# An antibody Fv against a GIY-YIG domain, swap by swap

Let's begin with the surface the antibody covers. Our target is a GIY-YIG domain-containing protein, and the site takes in a strand bearing hydrophobic side chains, a highly charged helix beside it, and the phenylalanine that ends the chain.

Here is the target: MFYVYVLKCRDDSLYTGYTNDIKKRLKMHNDGKASKYTRSRRPVKLIAQWPFKNKSEAMKHEIKFKALPRKEKIKSIERCF

And here is the starting Fv: VH: QVQLVQSGAEVKKPGASVKVSCKGSGYSFDDLASHWVRQAPGQRLEWIGEIFPQNDWAYYNQKFKGRVTLTVDISASTAYMELSSLRSEDTAVYYCARLYFGISENERRWVWGQGTLVTVSS VL: DVVMTQSPLSLPVTPGEPASISCRSSQSVQLNEFNNPLNWYLQKPGQSPQLLIYGASIRHSGVPDRFSGSGSGTDFTLKISRVEAEDVGVYYCMQTYQDPWTFGQGTKVEIK

Computed backbone of the complex, before any changes:
Amino acid sequence: MFYVYVLKCRDDSLYTGYTNDIKKRLKMHNDGKASKYTRSRRPVKLIAQWPFKNKSEAMKHEIKFKALPRKEKIKSIERCF
Amino acid sequence: QVQLVQSGAEVKKPGASVKVSCKGSGYSFDDLASHWVRQAPGQRLEWIGEIFPQNDWAYYNQKFKGRVTLTVDISASTAYMELSSLRSEDTAVYYCARLYFGISENERRWVWGQGTLVTVSS
Amino acid sequence: DVVMTQSPLSLPVTPGEPASISCRSSQSVQLNEFNNPLNWYLQKPGQSPQLLIYGASIRHSGVPDRFSGSGSGTDFTLKISRVEAEDVGVYYCMQTYQDPWTFGQGTKVEIK
Repeated sequence: MFYVYVLKCRDDSLYTGYTNDIKKRLKMHNDGKASKYTRSRRPVKLIAQWPFKNKSEAMKHEIKFKALPRKEKIKSIERCF
Repeated sequence: QVQLVQSGAEVKKPGASVKVSCKGSGYSFDDLASHWVRQAPGQRLEWIGEIFPQNDWAYYNQKFKGRVTLTVDISASTAYMELSSLRSEDTAVYYCARLYFGISENERRWVWGQGTLVTVSS
Repeated sequence: DVVMTQSPLSLPVTPGEPASISCRSSQSVQLNEFNNPLNWYLQKPGQSPQLLIYGASIRHSGVPDRFSGSGSGTDFTLKISRVEAEDVGVYYCMQTYQDPWTFGQGTKVEIK
């Protein structure tokens, strides 16, 4: 099971990634060990996740989500909860 | 503790306006949307709309056709809902709600205000 | 608007027995195979609504194992395996698939 996830950074920016372990990945981000982008924008909060059958499907969704305007990203985030 | 506290009950005449406040504590108010929901006596819950504080984006249920205005005062950690041209059918308990996100996924929850009764009667 | 229809609207139960509540949407509220933006809330007497289930089947943190959700597309079910006294109240399904977000009529669960 893979997940696409969205983090809200300290500066109100959104970061999108994928992982098979949300808890581990969130900890790595807040420890400054996951991404150059989020390292300088800590703390980050997990605000959305979507499960997928495999890595390939998660990667396809991540690409599609990243291309959305911010308004549509926010609406999509709210739907998952 | 994360909490939403709403203003007190209101009694209004038809044609008037009401403004309900929803004050947050225990977390930053500038993260996500404030939602407004109402429940008339004996009726189902009804979504009024939502507002995102930092982008000034508001989304409204079309049923209210411009009678509702949502605003946020970030510095006061307070969301507001104003409903104008009140009718007797607007008598309801009005709730605010916000998503709260912590660092772990187990801290994701809806936080609801206690509700505000608005009574519209002649 | 997406119309949400619950059945039954009133559900008297004996403590310790199971309960089942149906929710049907007027159109599919399925985003994909795994993502159904369909929530279940409980409104206990005198309280604000509280989230029980999200994504059709995912228990919210702190919700007892006796609550379970299932379904996809247009047909959803909330089950309580053994009803307890504190489970009384009105249960609502809600879709967050599209605006406006809409609720079912509610199912009043009460001890008989």

Every structure and binding outcome here is a prediction, with no experimental measurement behind it.

Residues are numbered sequentially along each chain, not by an antibody scheme. Antibody residues are labelled heavy or light, and all others belong to the target. At the outset, heavy CDR-H2 lies against the helix from K71 to E78, light CDR-L1 covers W50 to K53, and heavy CDR-H3 reaches I47 and F81. Each round makes its swaps on the best design so far, which we call the reference.

## Round 1: light P37Y

The light P37Y variant shows greatly improved predicted binding. In CDR-L1, the proline rests against R79 alone. Tyrosine keeps that contact, reaches C80 and hydrogen-bonds to W50, while light N35 gains a bond to the P51 backbone. A long ring with a polar tip probably helps by bridging helix and strand. This becomes our reference.

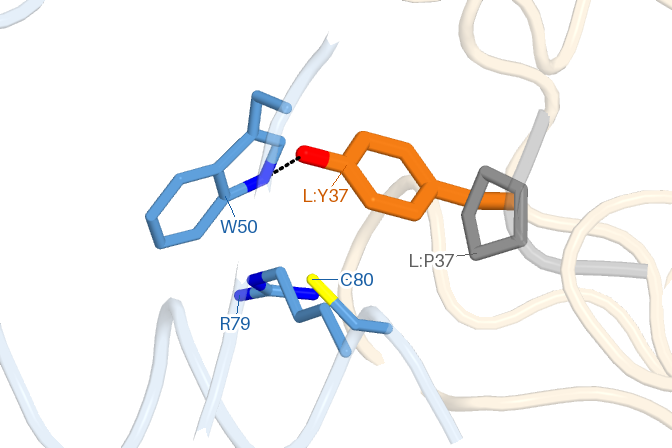
Light P37Y beside W50, R79 and C80, with the old side chain gray, the new one orange and target residues blue. These views use one predicted model apiece and draw its polar contacts as dashes; some don't hold up in repeat predictions, and the text doesn't count them.

## Round 2: light Y54W

In predicted binding, light Y54W underperforms the reference. This framework tyrosine lies against F81. Tryptophan touches C80 as well, but light Y37 loses its own contact there, so the larger ring may be competing with a well-placed neighbour. We keep the tyrosine.

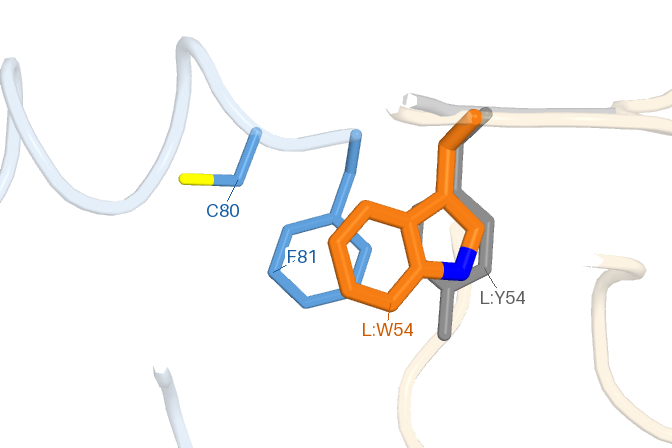
Light Y54W with target C80 and F81.

## Round 3: light Y37Q + light W101Y

With light Y37Q + light W101Y, computed binding comes out far weaker than for the reference. Both new side chains still meet R79. However, glutamine gives up C80 and the hydrogen bond to W50, and the smaller ring in CDR-L3 loses E78, as do heavy H35 and heavy W110. This round alone cannot divide the cost between the swaps, and we keep neither.

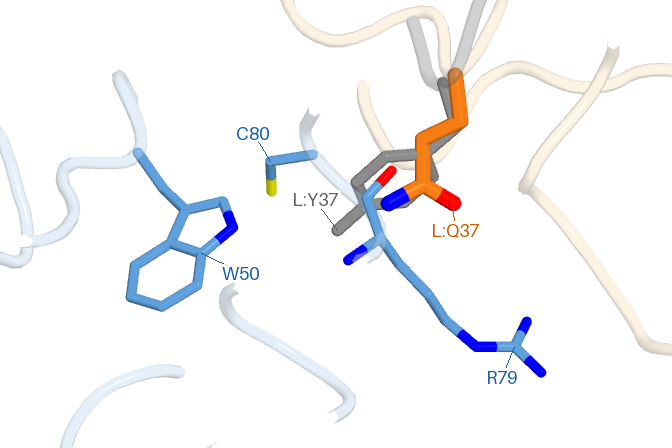
Light Y37Q with target W50, R79 and C80.

## Round 4: heavy E105V

Relative to the reference, heavy E105V makes the Fv a roughly equivalent binder in the prediction. The CDR-H3 glutamate only grazes L26 and L46. Valine settles against L46, a reasonable hydrophobic match, and heavy R108 bonds to the I47 backbone. These additions bring no clear benefit, so the reference stands.

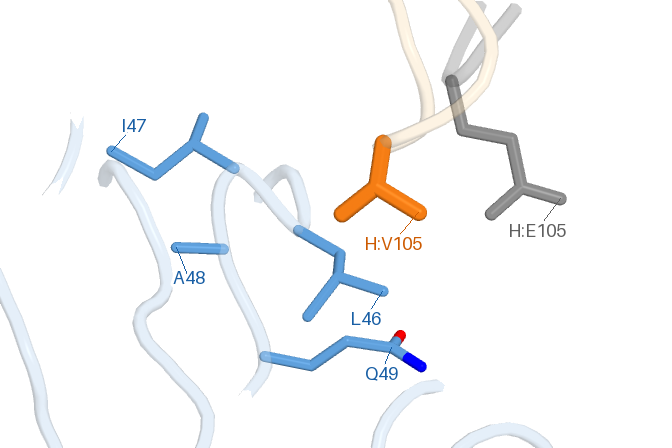
Heavy E105V with target L46, I47, A48 and Q49, the old binder laid onto the new pose.

## Round 5: light N32R

The light N32R variant shows reduced binding in the model. The CDR-L1 asparagine sits at the fringe of P51 and F52. Arginine makes fuller contact with F52, but light Y37 loses C80 and its hydrogen bond to W50. The longer side chain seems to unsettle its own loop, and we leave it behind.

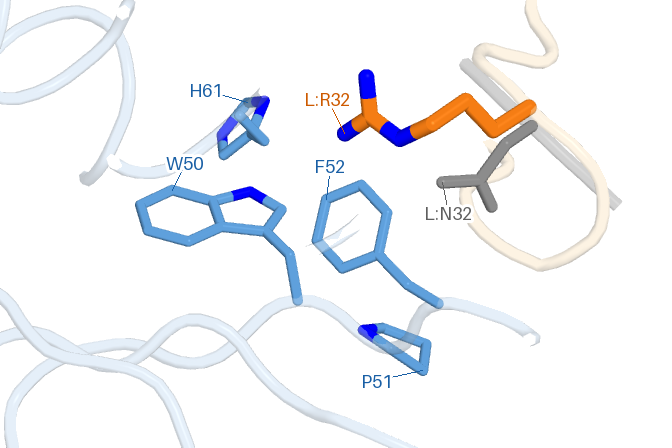
Light N32R with target W50, P51, F52 and H61.

## Round 6: light Y37Q

On its own, light Y37Q is predicted to underperform the reference. Again R79 stays in contact while W50 and C80 are lost. Glutamine can form hydrogen bonds, but apparently lacks the ring's reach and shape. The drop is smaller than in round 3, suggesting that light W101Y adds its own cost there. Tyrosine stays.

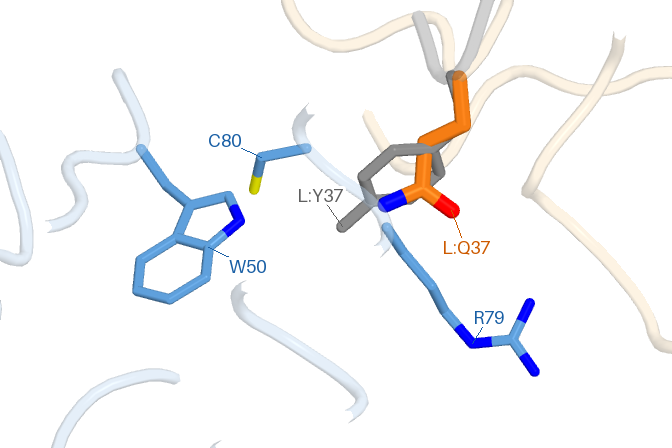
The single swap light Y37Q with target W50, R79 and C80.

## Round 7: heavy D30Q + light N35Y

With heavy D30Q + light N35Y, predicted binding comes out stronger than for the reference. In CDR-H1, the aspartate sits near D12, another acid, and neutral glutamine should ease that repulsion. In CDR-L1, the asparagine touches W50 and P51 and bonds to the P51 backbone; tyrosine stays against P51 and bonds to the C80 backbone instead. Light L31 also gains W50, and light Y41 bonds to the F81 backbone. Either swap could be responsible, and both enter the new reference.

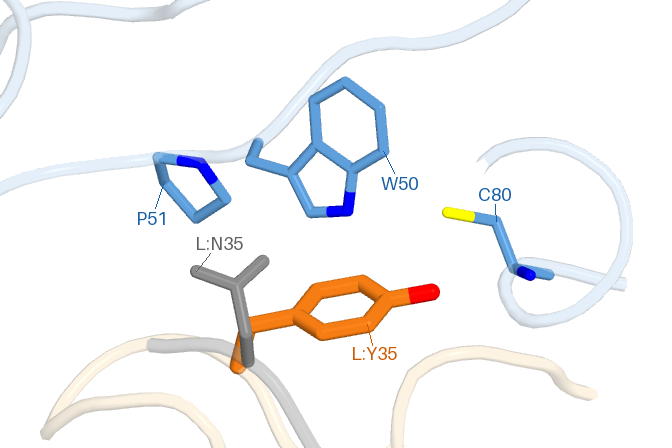
Light N35Y with target W50, P51 and C80.

## Round 8: heavy L32W

Relative to the reference, heavy L32W is expected to make a much poorer binder. The CDR-H1 leucine only brushes I74 and E78, whereas tryptophan lies against I47, I74 and I77. That sounds attractive, but heavy F29 loses K8, D12 and I74. The bulky ring probably wins its place by displacing that neighbour. We keep leucine.

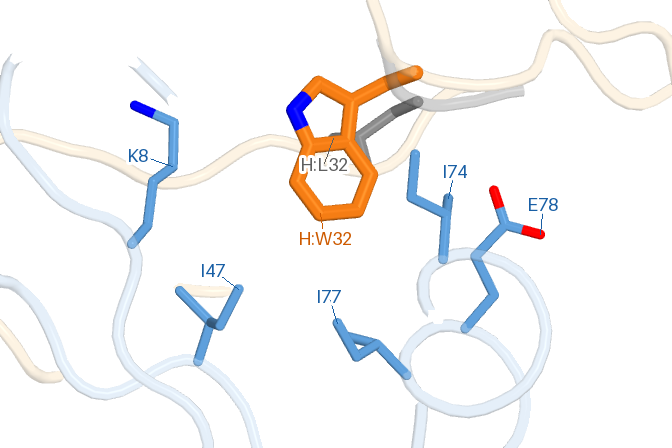
Heavy L32W with target K8, I47, I74, I77 and E78.

## Round 9: light Y35L

The light Y35L variant shows essentially unchanged predicted binding. Leucine cannot make tyrosine's bond to the C80 backbone, but it covers W50 along with P51, and light Y37 regains C80. So that bond looks dispensable when hydrophobic contact takes its place. The reference retains tyrosine.

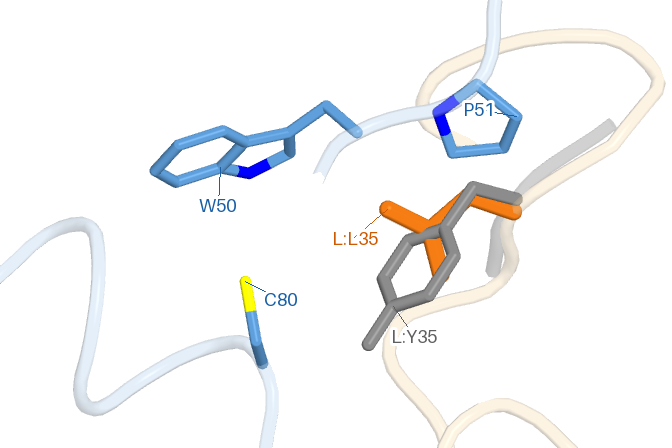
Light Y35L with target W50, P51 and C80.

## Round 10: heavy D31E + light T96V

Modelled binding for heavy D31E + light T96V parallels the reference. In CDR-H1, the longer acid preserves the salt bridge to R70 and adds packing against R70 and I74. In CDR-L3, valine still touches R79, but the hydrogen bonds to it disappear. The swaps might cancel, or each might matter little. Neither is carried forward.

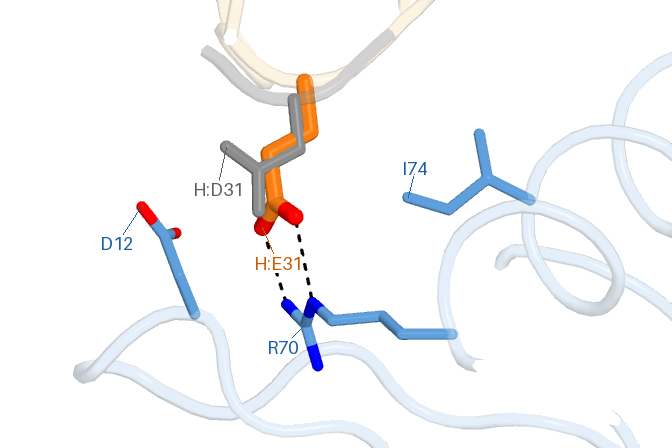
Heavy D31E with target D12, R70 and I74.

## Round 11: light T96V

With light T96V alone, computed binding comes out about equal to the reference. Valine resembles threonine in shape but lacks the hydroxyl that bonds to the R79 backbone. Its own backbone still bonds to R79 this time, and the packing remains. The hydroxyl appears optional, and by comparison heavy D31E looks roughly neutral too. The reference is unchanged.

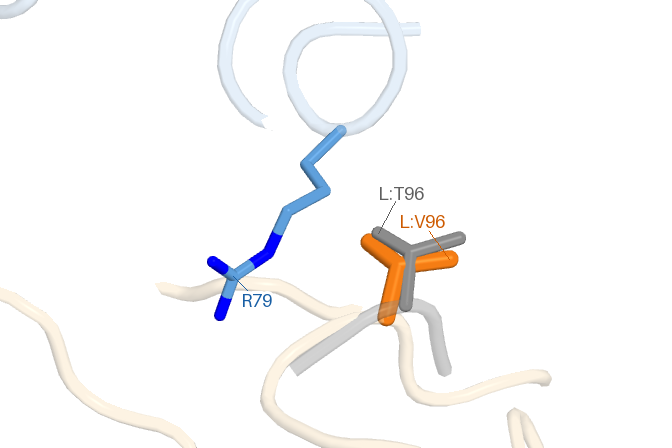
Light T96V with target R79.

## Round 12: heavy E105D + light Y37S

Relative to the reference, heavy E105D + light Y37S gives a far poorer predicted binder. The shortened CDR-H3 acid loses what little contact it had with L26 and L46. Serine forfeits the bond to W50 and scarcely reaches R79. Rounds 1 and 6 make the missing tyrosine the likelier cause, although neither swap is tested alone. We discard both.

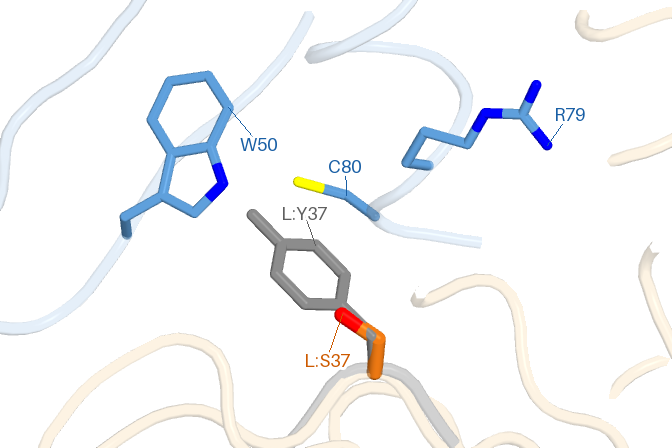
Light Y37S with target W50, R79 and C80.

## Round 13: heavy F52L

The heavy F52L variant shows reduced predicted binding. In CDR-H2, phenylalanine lies across I74 and K75. Leucine shifts to K71 and I74, and heavy F29 again comes away from K8, D12 and I74. The flat ring may both fit the helix better and support the adjacent loop, and it stays.

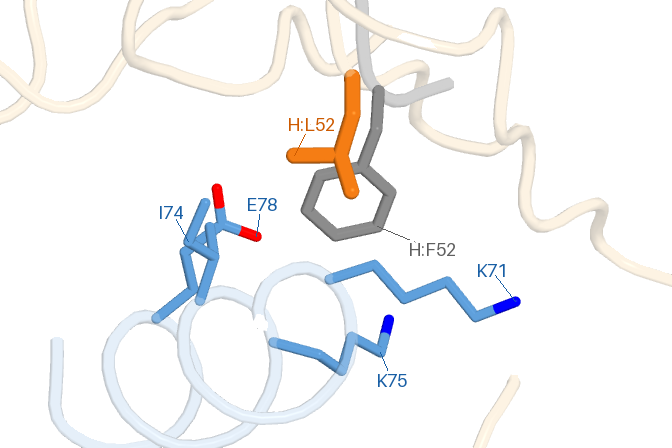
Heavy F52L with target K71, I74, K75 and E78.

## Round 14: heavy G102M + light D99G

In computed binding, heavy G102M + light D99G underperforms the reference. The CDR-H3 position bonds to K45 through its backbone, whether it is glycine or methionine. In CDR-L3, removing the aspartate erases the salt bridges to K75 and R79. Lost charge pairing is the natural explanation, though methionine may contribute. We take neither swap.

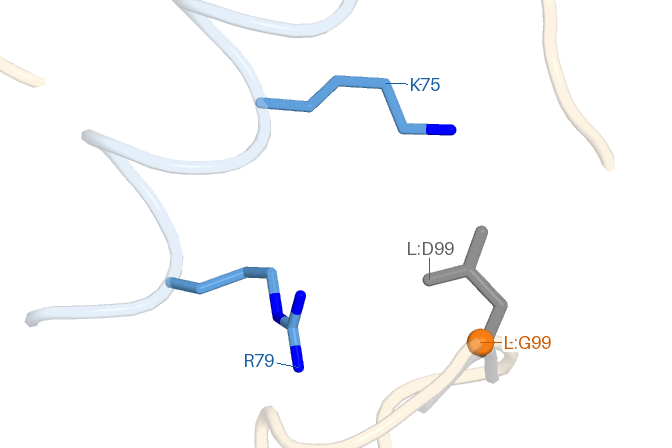
Light D99G with target K75 and R79.

## Round 15: heavy Y59E

With heavy Y59E, predicted binding comes out about level with the reference. The CDR-H2 tyrosine hydrogen-bonds to E72 and leans on K75. Glutamate adds a salt bridge to K75, but replaces the E72 bond with a close approach of like charges. Gain and loss plausibly balance, and we stay with tyrosine.

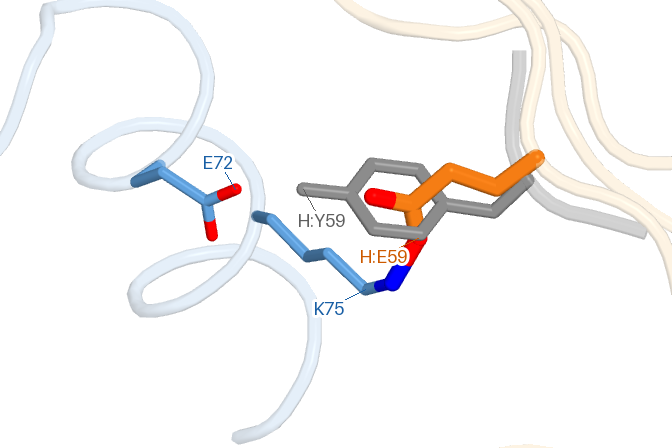
Heavy Y59E with target E72 and K75.

## Round 16: heavy R108N

Relative to the reference, heavy R108N makes the Fv a better predicted binder. Both side chains touch F81, but asparagine also bonds to the I47 backbone. Elsewhere in CDR-H3, heavy E105 pairs backbone to backbone with L46, and heavy F101 gains K8 and I77. Bonds from heavy G102 to K45 and from light Y35 to C80 are lost, yet the shorter, neutral side chain seems to seat the loop better along the strand. We keep it.

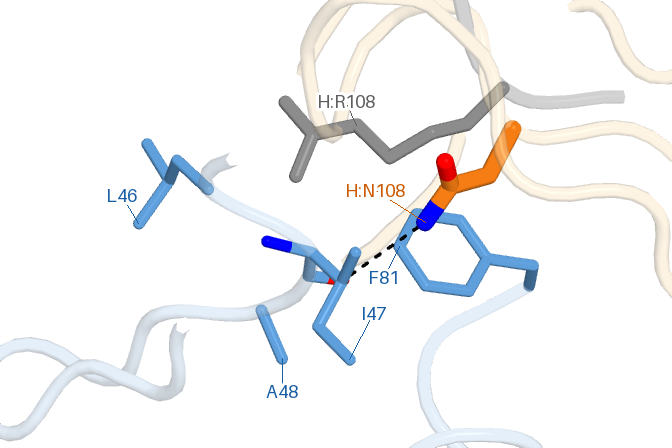
Heavy R108N with target L46, I47, A48 and F81.

## What this target wants

The best design carries heavy D30Q + heavy R108N + light N35Y + light P37Y. Its interface is confidently modelled, and it is predicted to bind far better than the start.

Here is its sequence: VH: QVQLVQSGAEVKKPGASVKVSCKGSGYSFQDLASHWVRQAPGQRLEWIGEIFPQNDWAYYNQKFKGRVTLTVDISASTAYMELSSLRSEDTAVYYCARLYFGISENENRWVWGQGTLVTVSS VL: DVVMTQSPLSLPVTPGEPASISCRSSQSVQLNEFYNYLNWYLQKPGQSPQLLIYGASIRHSGVPDRFSGSGSGTDFTLKISRVEAEDVGVYYCMQTYQDPWTFGQGTKVEIK

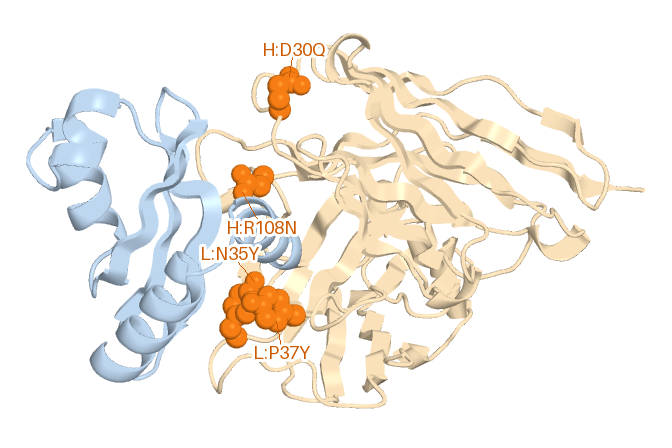
The whole final complex, with the target pale blue, the binder pale orange and side chains that differ from the start as orange spheres.

So what do the predictions favor? Most clearly, they favor tyrosine at light 37, spanning W50 and R79; proline and glutamine both do worse. Along the helix, they favor an aromatic ring at heavy 52 and, judging from paired swaps, tryptophan at light 101 and an acid at light 99 facing K75 and R79. Along the strand, they prefer asparagine to arginine at heavy 108, where a compact amide can bond to the backbone. Neutral glutamine at heavy 30, near D12, does well together with tyrosine or leucine at light 35.

There is some latitude at heavy 31, 59 and 105 and at light 96. What the predictions discourage is extra bulk at heavy 32, light 32 and light 54. In each case the larger side chain gains contact while a neighbour loses it, so judge a swap by what happens around it as well as by what it touches.